Target, molybdenum cofactor biosynthesis protein MoaD: MKPTSHVTVVRLYASLRELAGEREIDVALPEGTTIRDPLNRLVELRPVLTERLLDQDGNIPRSVNVFVNGRDIRHLSGLDTPVMPNDEVTILPPAAGGGA

Starting antibody Fv: VH: EVKLHQSGAELVNPGASVKISCKAPGYTSTNYFMEWVKQRPGHGLEWIGEIYSKTGKTNYNEKFKDKATFTADTSSNTAYMQLSSLTSDDSAVYYCAKDDFLYWGQGTTVTVSS VL: DIELTQSPSSMYASLGERVTITCKASQDVKNELNWFQQKPGKSPKTLIYHASFLMDGVPSRFSGSGSGQDYSLIISSLEFEDMGIYYCLQGYKLPATFGGGTKLELK

Co-folded model of the target and the binder:
């Protein structure tokens, strides 16, 4: 029996959306997961995103912003932030804002 | 900075068609969404639709699905919008935009004579 | 379609004043709201994306705030070059839609 799963919608913005060719990607995950899991699954589904979403150590680069329902995960539990059913995850690329 | 270059102004007769181009600058990325927007005094700005250059996949605003047709030529990094069966209501400035509306073209004025 | 209502439709402000322009969405747009400026005869110029992120090269006196249905563009100290028309737009749900604009004039 497979674990109960739910769909998390991952919205990609600007250059990430262009690389993926999709505004949204539905990611099916077991209940009780954190933000780490949709990000890993997203890279599996769209390997072209790997270099933009993960650094050498498998962490999110500081210039990439990840939001759950509009709230920055760095102000929550980071990659350990729980993902609830019907949550929307948004990822902003480093190139959209520029920045020093 | 991304600068989009659109084709020049058009003066056209009712019932004719016009094709507007929008060239993305060359860092040679051929994968992009191009957005198209109509602006008229008294009607504000209206999203016409979008095309994904790599696949040709389109999303049209229902209001414009019988008016506008999008194409893209990846070899020239240029997207096109054709407007058909022109009427005076089609007189407007038309913009292209890229990267979720972060970068805009300079606009193309279409005037339908009457 | 998601409706965006901008307020005010036009306003006068003095140099150095703090200016606030608002945009109310008919439903939650999940912070996928941009602000852009348009001057007569000029291309639209995006100032703020995703509610609060400043575009490269835009002066720091510009900022964006808000969430859900209620968003604001703030100019902390108005300068002469800030004259023009300001628009919000949402890309959360197709069709993308635009606010009616706010014409900002110096007084």
């Amino acid at each position: 029996m497979k674990p109960t799963s739910h769909v998390t919608v991952v919205r990609l913005y600007a250059s990430l959306r262009e690389l993926a060719g999709e505004r949204e990607i539905d990611v099916a995950l077991p209940e009780g997961t954190t933000i780490r899991d949709p990000l890993n699954r997203l890279v599996e589904l769209r390997p072209v995103l790997t270099e933009r979403l993960l650094d050498q150590d498998g962490n999110i680069p500081r210039s990439v912003n990840v939001f759950v329902n509009g709230r920055d995960i760095r102000h929550l539990s980071g990659l350990d932030t729980p993902v609830m059913p019907n949550d929307e995850v948004t990822i902003l690329p480093p190139a959209a804002g520029g920045g020093a | 900075e991304v600068k989009l270059h659109q084709s020049g102004a058009e003066l056209v007769n009712p019932g004719a068609s016009v094709k507007i181009s929008c060239k993305a600058p060359g860092y040679t990325s051929t994968n992009y969404f191009m957005e198209w927007v109509k602006q008229r005094p008294g009607h504000g700005l209206e999203w016409i639709g979008e095309i994904y250059s790599k696949t040709g996949k389109t999303n049209y605003n229902e209001k414009f699905k019988d008016k506008a047709t999008f194409t893209a030529d990846t070899s020239s990094n240029t997207a096109y919008m054709q407007l058909s069966s022109l009427t005076s209501d089609d007189s407007a400035v038309y913009y292209c935009a890229k990267d979720d509306f972060l970068y805009w073209g300079q606009g193309t004025t279409v005037t339908v004579s009457s | 379609d998601i409706e965006l209502t901008q307020s005010p439709s036009s306003m006068y402000a003095s140099l150095g004043e703090r200016v606030t322009i608002t945009c109310k969405a008919s439903q939650d747009v999940k912070n996928e709201l941009n602000w852009f400026q348009q001057k007569p005869g000029k291309s639209p110029k995006t100032l703020i994306y995703h509610a609060s992120f400043l575009m490269d090269g835009v002066p720091s006196r510009f900022s964006g705030s808000g969430s859900g249905q209620d968003y604001s563009l703030i100019i902390s100290s108005l300068e002469f070059e800030d004259m023009g028309i300001y628009y919000c737009l949402q890309g959360y749900k197709l069709p993308a839609t635009f606010g009616g604009g706010t014409k900002l004039e110096l007084k």

The site covers a helix carrying Arg17 and Glu18, strands bearing Arg11, Tyr13, Phe67, Glu88 and Leu92, and nearby loops. The heavy chain mainly faces the helix, and the light chain the strands and C-terminal tail. Residues marked heavy or light belong to the binder, and all others to the target. Numbering is sequential along each chain.

Every structure and outcome here is a model's prediction, not a lab result.

## Round 1: heavy K98H

The predicted interaction with the target is essentially unaffected by heavy K98H. In CDR-H3, heavy Lys98 forms a salt bridge with Glu18, which histidine replaces with a hydrogen bond. Heavy Asp99 also gains a hydrogen bond to the Ser15 backbone. A neutral polar partner seems adequate here, and the starting design remains the current lead.

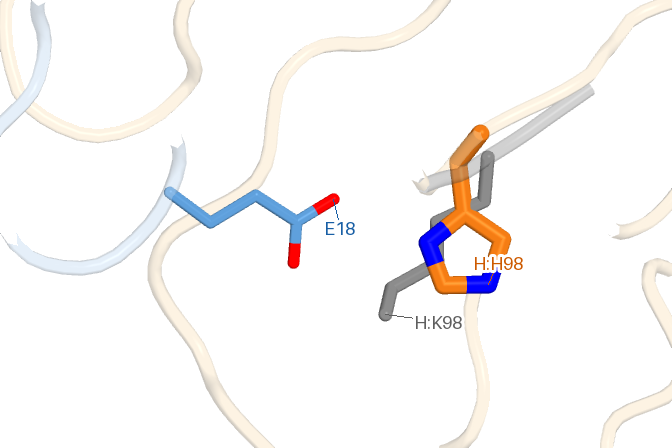
Heavy K98H beside Glu18, with the old side chain gray, the new one orange and target residues blue. Each close-up shows one of several predicted models, with close polar atoms joined by dashes; only those that persist from model to model count as bonds in the text.

## Round 2: heavy D99S

Once heavy D99S is made, the modelled interaction is greatly strengthened. Heavy Asp99, in CDR-H3, hydrogen-bonds to Glu18 through its backbone but puts one negative charge close to another. Serine keeps the backbone bond and adds a hydrogen bond from its hydroxyl. Turning repulsion into attraction probably explains the gain, and this variant becomes the current lead.

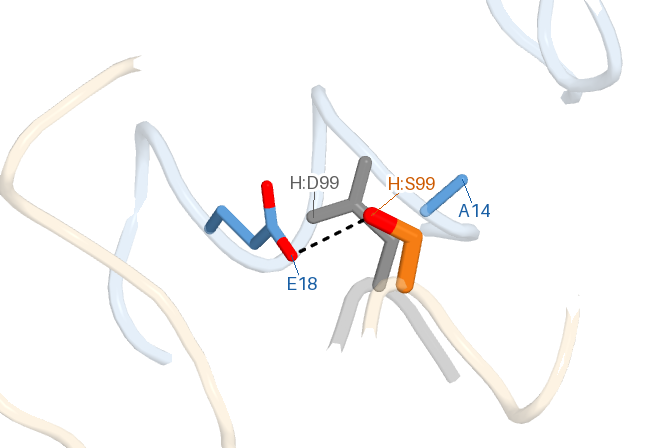
Heavy D99S with Ala14 and Glu18.

## Round 3: heavy Y32R

The heavy Y32R variant is predicted to bind worse. Heavy Tyr32, in CDR-H1, only grazes Glu18, and arginine does no more despite its complementary charge. Light Glu32 picks up contacts with Tyr13 and Arg17. These changes do not explain the loss, and the swap is dropped.

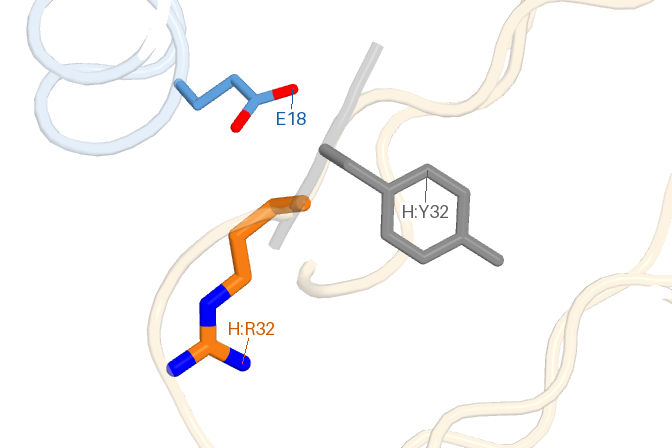
Heavy Y32R near Glu18.

## Round 4: light Y92D

Light Y92D probably makes a worse binder, by prediction. In CDR-L3, light Tyr92 packs against and hydrogen-bonds to Arg11 and Glu88, using its backbone for the Arg11 bond. Aspartate trades all this for a salt bridge with Arg11. A short acid likely suits neighboring Glu88 poorly, so tyrosine stays.

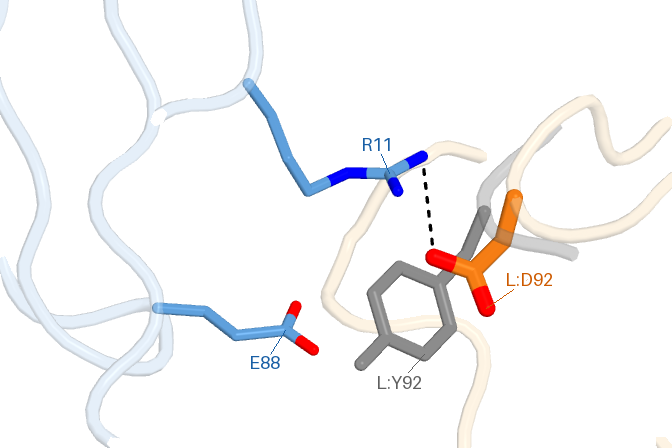
Light Y92D with Arg11 and Glu88.

## Round 5: heavy Y103N

The computed interaction is about the same with heavy Y103N. Heavy Tyr103, at the end of CDR-H3, brushes the tail at Ala96, Gly97 and Gly98, while asparagine makes no lasting contact. That light touch appears to contribute little. The current lead stands.

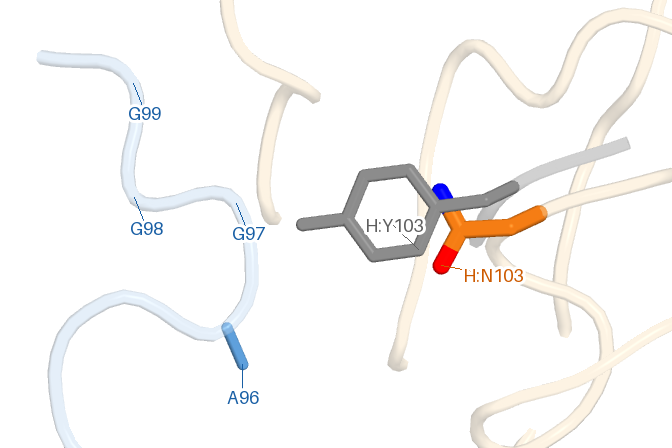
Heavy Y103N near the tail from Ala96 to Gly99.

## Round 6: light Y49E

With light Y49E, the predicted interaction is undermined. The framework residue light Tyr49 lies against Leu92 and Ala96. Glutamate keeps only Leu92, while light Glu32 gains packing against Arg11. A carboxylate may be costly beside this nonpolar patch, and the swap is not kept.

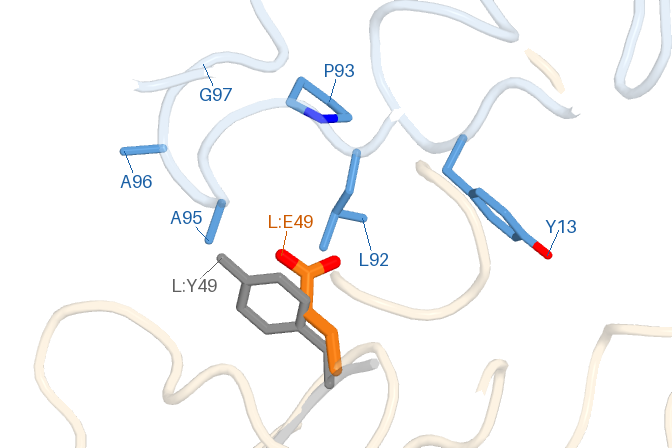
Light Y49E with Tyr13, Leu92, Pro93 and Ala95 to Gly97.

## Round 7: light K30R

The light K30R variant is expected to bind about the same. Light Lys30, in CDR-L1, rests against Asn69. Arginine keeps that contact, adds a hydrogen bond to it and forms a salt bridge with Glu88. These bonds bring no clear benefit, perhaps because water competes for them, so lysine stays.

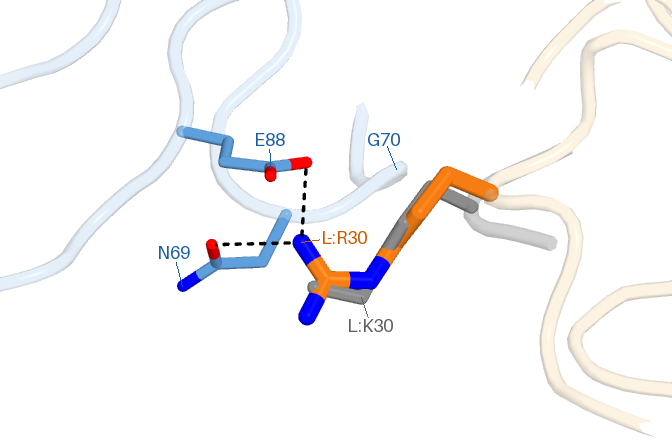
Light K30R with Asn69, Gly70 and Glu88.

## Round 8: light Y49H

Light Y49H is predicted to be a neutral change. Histidine loses the tyrosine's packing against Ala96 and only skims Leu92. Meanwhile, heavy Tyr103 gains a hydrogen bond to the Ala96 backbone, and light His50 packs against Tyr13. Since histidine gives up packing too, glutamate's penalty in round 6 may reflect its charge or lack of a ring. The current lead is unchanged.

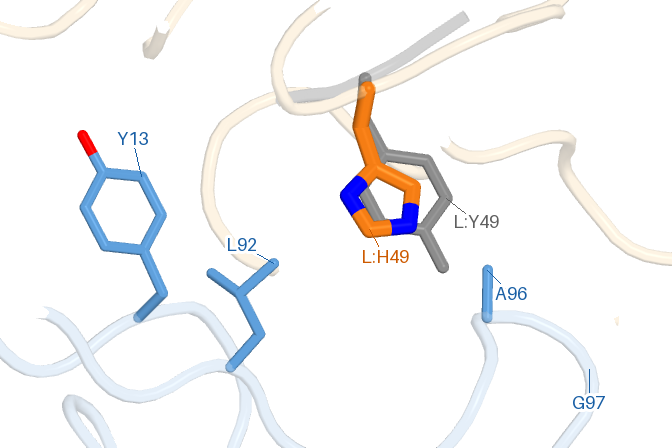
Light Y49H with Tyr13, Leu92, Ala96 and Gly97.

## Round 9: heavy Y52L

The modelled interaction suffers with heavy Y52L. Heavy Tyr52, in CDR-H2, lies against Glu18 and Gly21 and hydrogen-bonds to the Glu18 backbone. Leucine, with no hydroxyl, keeps only Gly21, and heavy Phe33 also loses its packing against Glu18. A new hydrogen bond from heavy Asn31 to that backbone apparently cannot compensate. Tyrosine is retained.

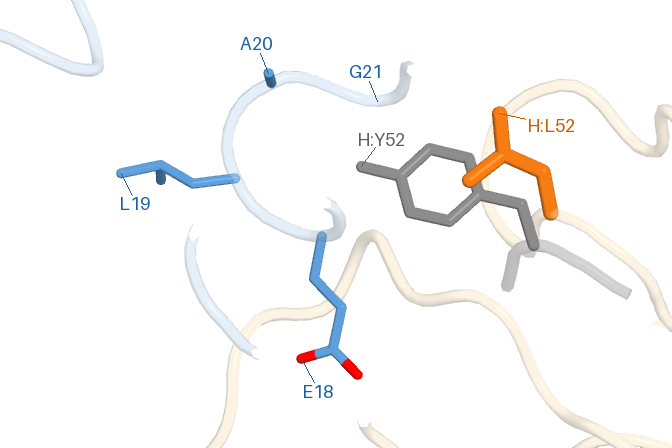
Heavy Y52L with Glu18, Leu19, Ala20 and Gly21.

## Round 10: heavy Y32E

Heavy Y32E weakens the predicted interaction. Like tyrosine, glutamate hardly reaches Glu18. Light Glu32 again gains contacts with Tyr13 and Arg17, and heavy Asp100 packs against Ala14. Since either charge does worse here, simple repulsion is an unlikely explanation. The ring may help shape the loops, though the contacts cannot show this. The swap is dropped.

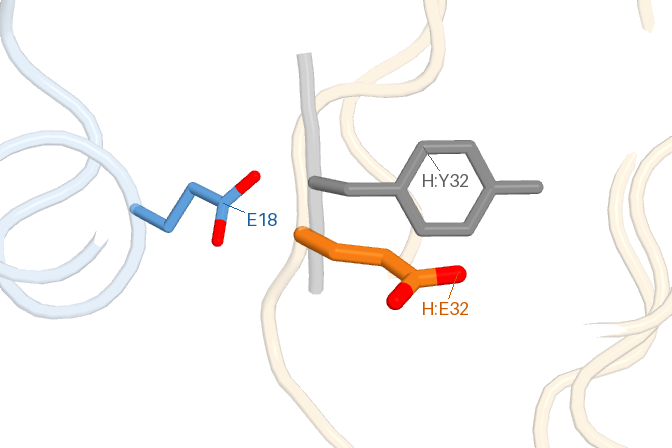
Heavy Y32E near Glu18.

## Round 11: light Y92R

The light Y92R variant is predicted to bind better. Arginine preserves the tyrosine's packing and backbone hydrogen bond with Arg11, and replaces its Glu88 contacts with a salt bridge. Light Asp56 also gains packing against Ala96. Like charges now sit close together, light Arg92 by Arg11 and light Glu32 by Glu88, but the gains seem to outweigh them. Together with round 4, this suggests pairing with Glu88 while keeping hold of Arg11. This variant, which also carries heavy D99S, becomes the current lead.

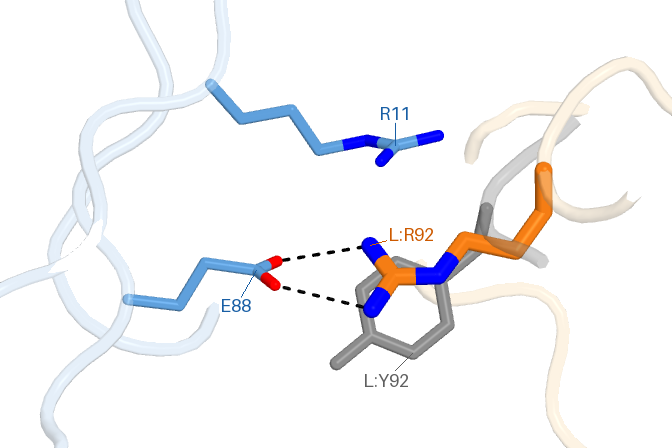
Light Y92R with Arg11 and Glu88.

## Round 12: heavy F33Y

Heavy F33Y comes out as roughly neutral for predicted binding. In CDR-H1, either ring packs against Arg17, Glu18 and Gly21. Heavy Tyr33 adds hydrogen bonds from its own backbone to Glu18 and from its hydroxyl to the Gly21 backbone. The shared ring probably does most of the work, and phenylalanine stays.

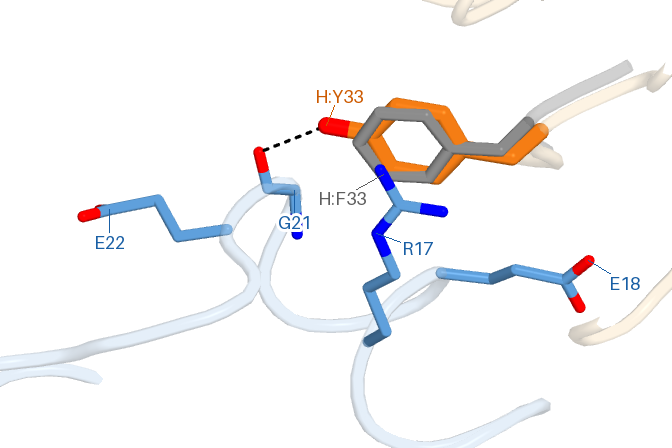
Heavy F33Y with Arg17, Glu18, Gly21 and Glu22.

## Round 13: heavy D100P

The computed interaction suffers badly with heavy D100P. Heavy Asp100, in CDR-H3, forms salt bridges with Arg17 and Arg23 and a hydrogen bond to the Ala14 backbone. Proline keeps only the packing against Tyr13 and Ala14. Heavy Glu35 and heavy Glu50 also lose Arg17, the latter pairing with Arg23 instead, and heavy Ser99 loses its packing against Ala14. The acidic cluster around Arg17 seems to unravel, and proline may also distort the loop. Aspartate stays.

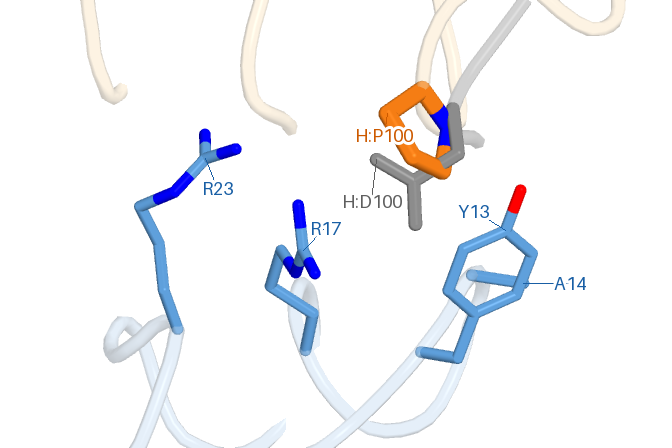
Heavy D100P with Tyr13, Ala14, Arg17 and Arg23.

## Round 14: light K30R

When light K30R is made alongside light Arg92, the predicted interaction is preserved. Light Lys30 now has no lasting target contact. Arginine reaches Asn69 and forms a salt bridge with Glu88, but light Arg92 stops packing against Arg11. A second arginine at Glu88 may be redundant, and the current lead stands.

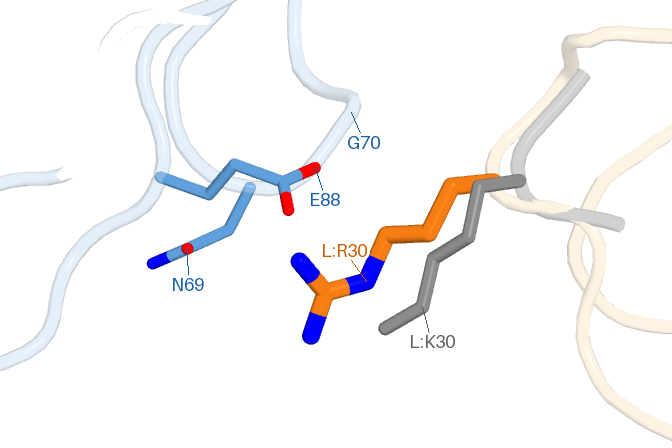
Light K30R with Asn69, Gly70 and Glu88.

## Round 15: heavy Y52L

On the current lead, heavy Y52L is predicted to bind far worse. Leucine loses the tyrosine's hold on Glu18 and scarcely meets Gly21. Heavy Glu35 and heavy Glu50 switch from Arg17 to Arg23, while heavy Asp100 gains packing against Arg17. This rearrangement suggests that the tyrosine helps position the helix, and it is kept again.

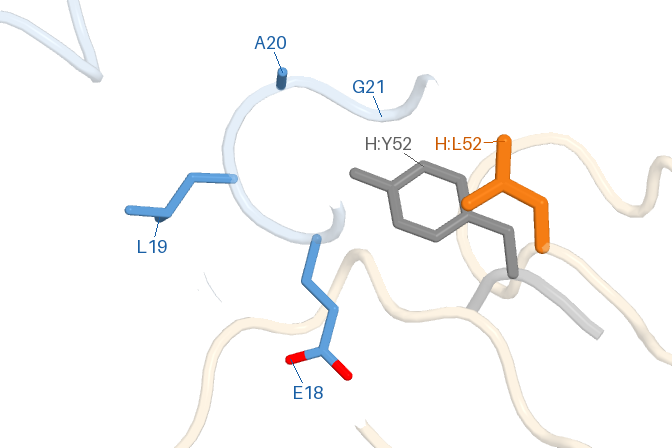
Heavy Y52L with Glu18, Leu19, Ala20 and Gly21.

## Round 16: heavy K54I

Heavy K54I is probably neutral in the model. Neither lysine nor isoleucine makes lasting target contact from this CDR-H2 position, which likely explains the result. Heavy Glu1 and heavy Tyr103 gain packing against Gly98 and Ala96, respectively, without evident benefit. The swap is not carried forward.

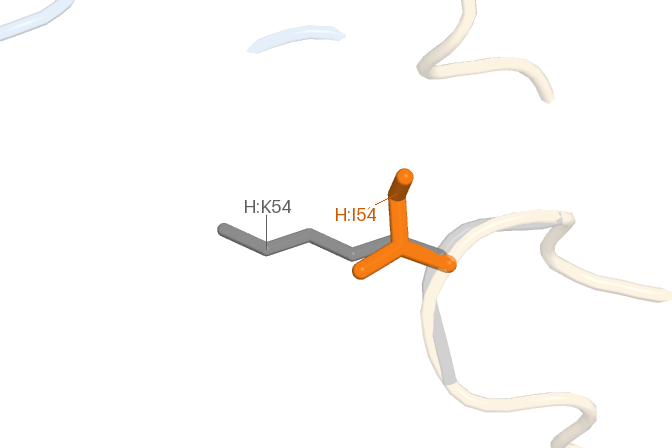
Heavy K54I, with no target residue close enough to draw.

## The resulting design

The best design overall carries heavy D99S and light Y92R: VH: EVKLHQSGAELVNPGASVKISCKAPGYTSTNYFMEWVKQRPGHGLEWIGEIYSKTGKTNYNEKFKDKATFTADTSSNTAYMQLSSLTSDDSAVYYCAKSDFLYWGQGTTVTVSS VL: DIELTQSPSSMYASLGERVTITCKASQDVKNELNWFQQKPGKSPKTLIYHASFLMDGVPSRFSGSGSGQDYSLIISSLEFEDMGIYYCLQGRKLPATFGGGTKLELK

It is predicted to bind far better than the starting design, and its interface is modelled with confidence.

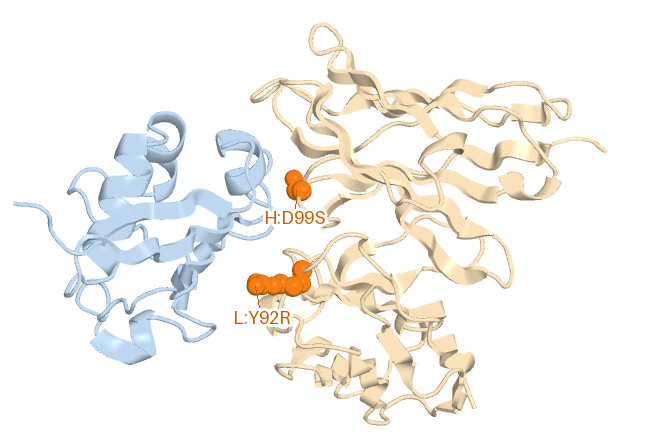
The final complex, with the target pale blue, the binder pale orange and the changed side chains as orange spheres.

## What the target wants

At the helix, the predictions favor an acidic cluster around Arg17, formed by heavy Glu35, heavy Glu50 and heavy Asp100. Glu18 wants hydrogen-bond donors or a positive charge: serine at heavy 99, and lysine or histidine at heavy 98. Aromatic packing comes from tyrosine at heavy 52 and phenylalanine or tyrosine at heavy 33.

On the strands, they favor arginine at light 92, pairing with Glu88 while keeping contact with Arg11. Light 49 accepts tyrosine or histidine beside Leu92. Light Glu32, light Asn34 and light Phe53 meet Arg11, Tyr13 and the Phe67 patch, respectively, though no round changes them.

The predictions argue against acids at heavy 99, light 49 and light 92, either charge at heavy 32, leucine at heavy 52 and proline at heavy 100. The swaps tried at light 30, heavy 54 and heavy 103 make little computed difference, so extra contacts alone are a poor guide to a better design.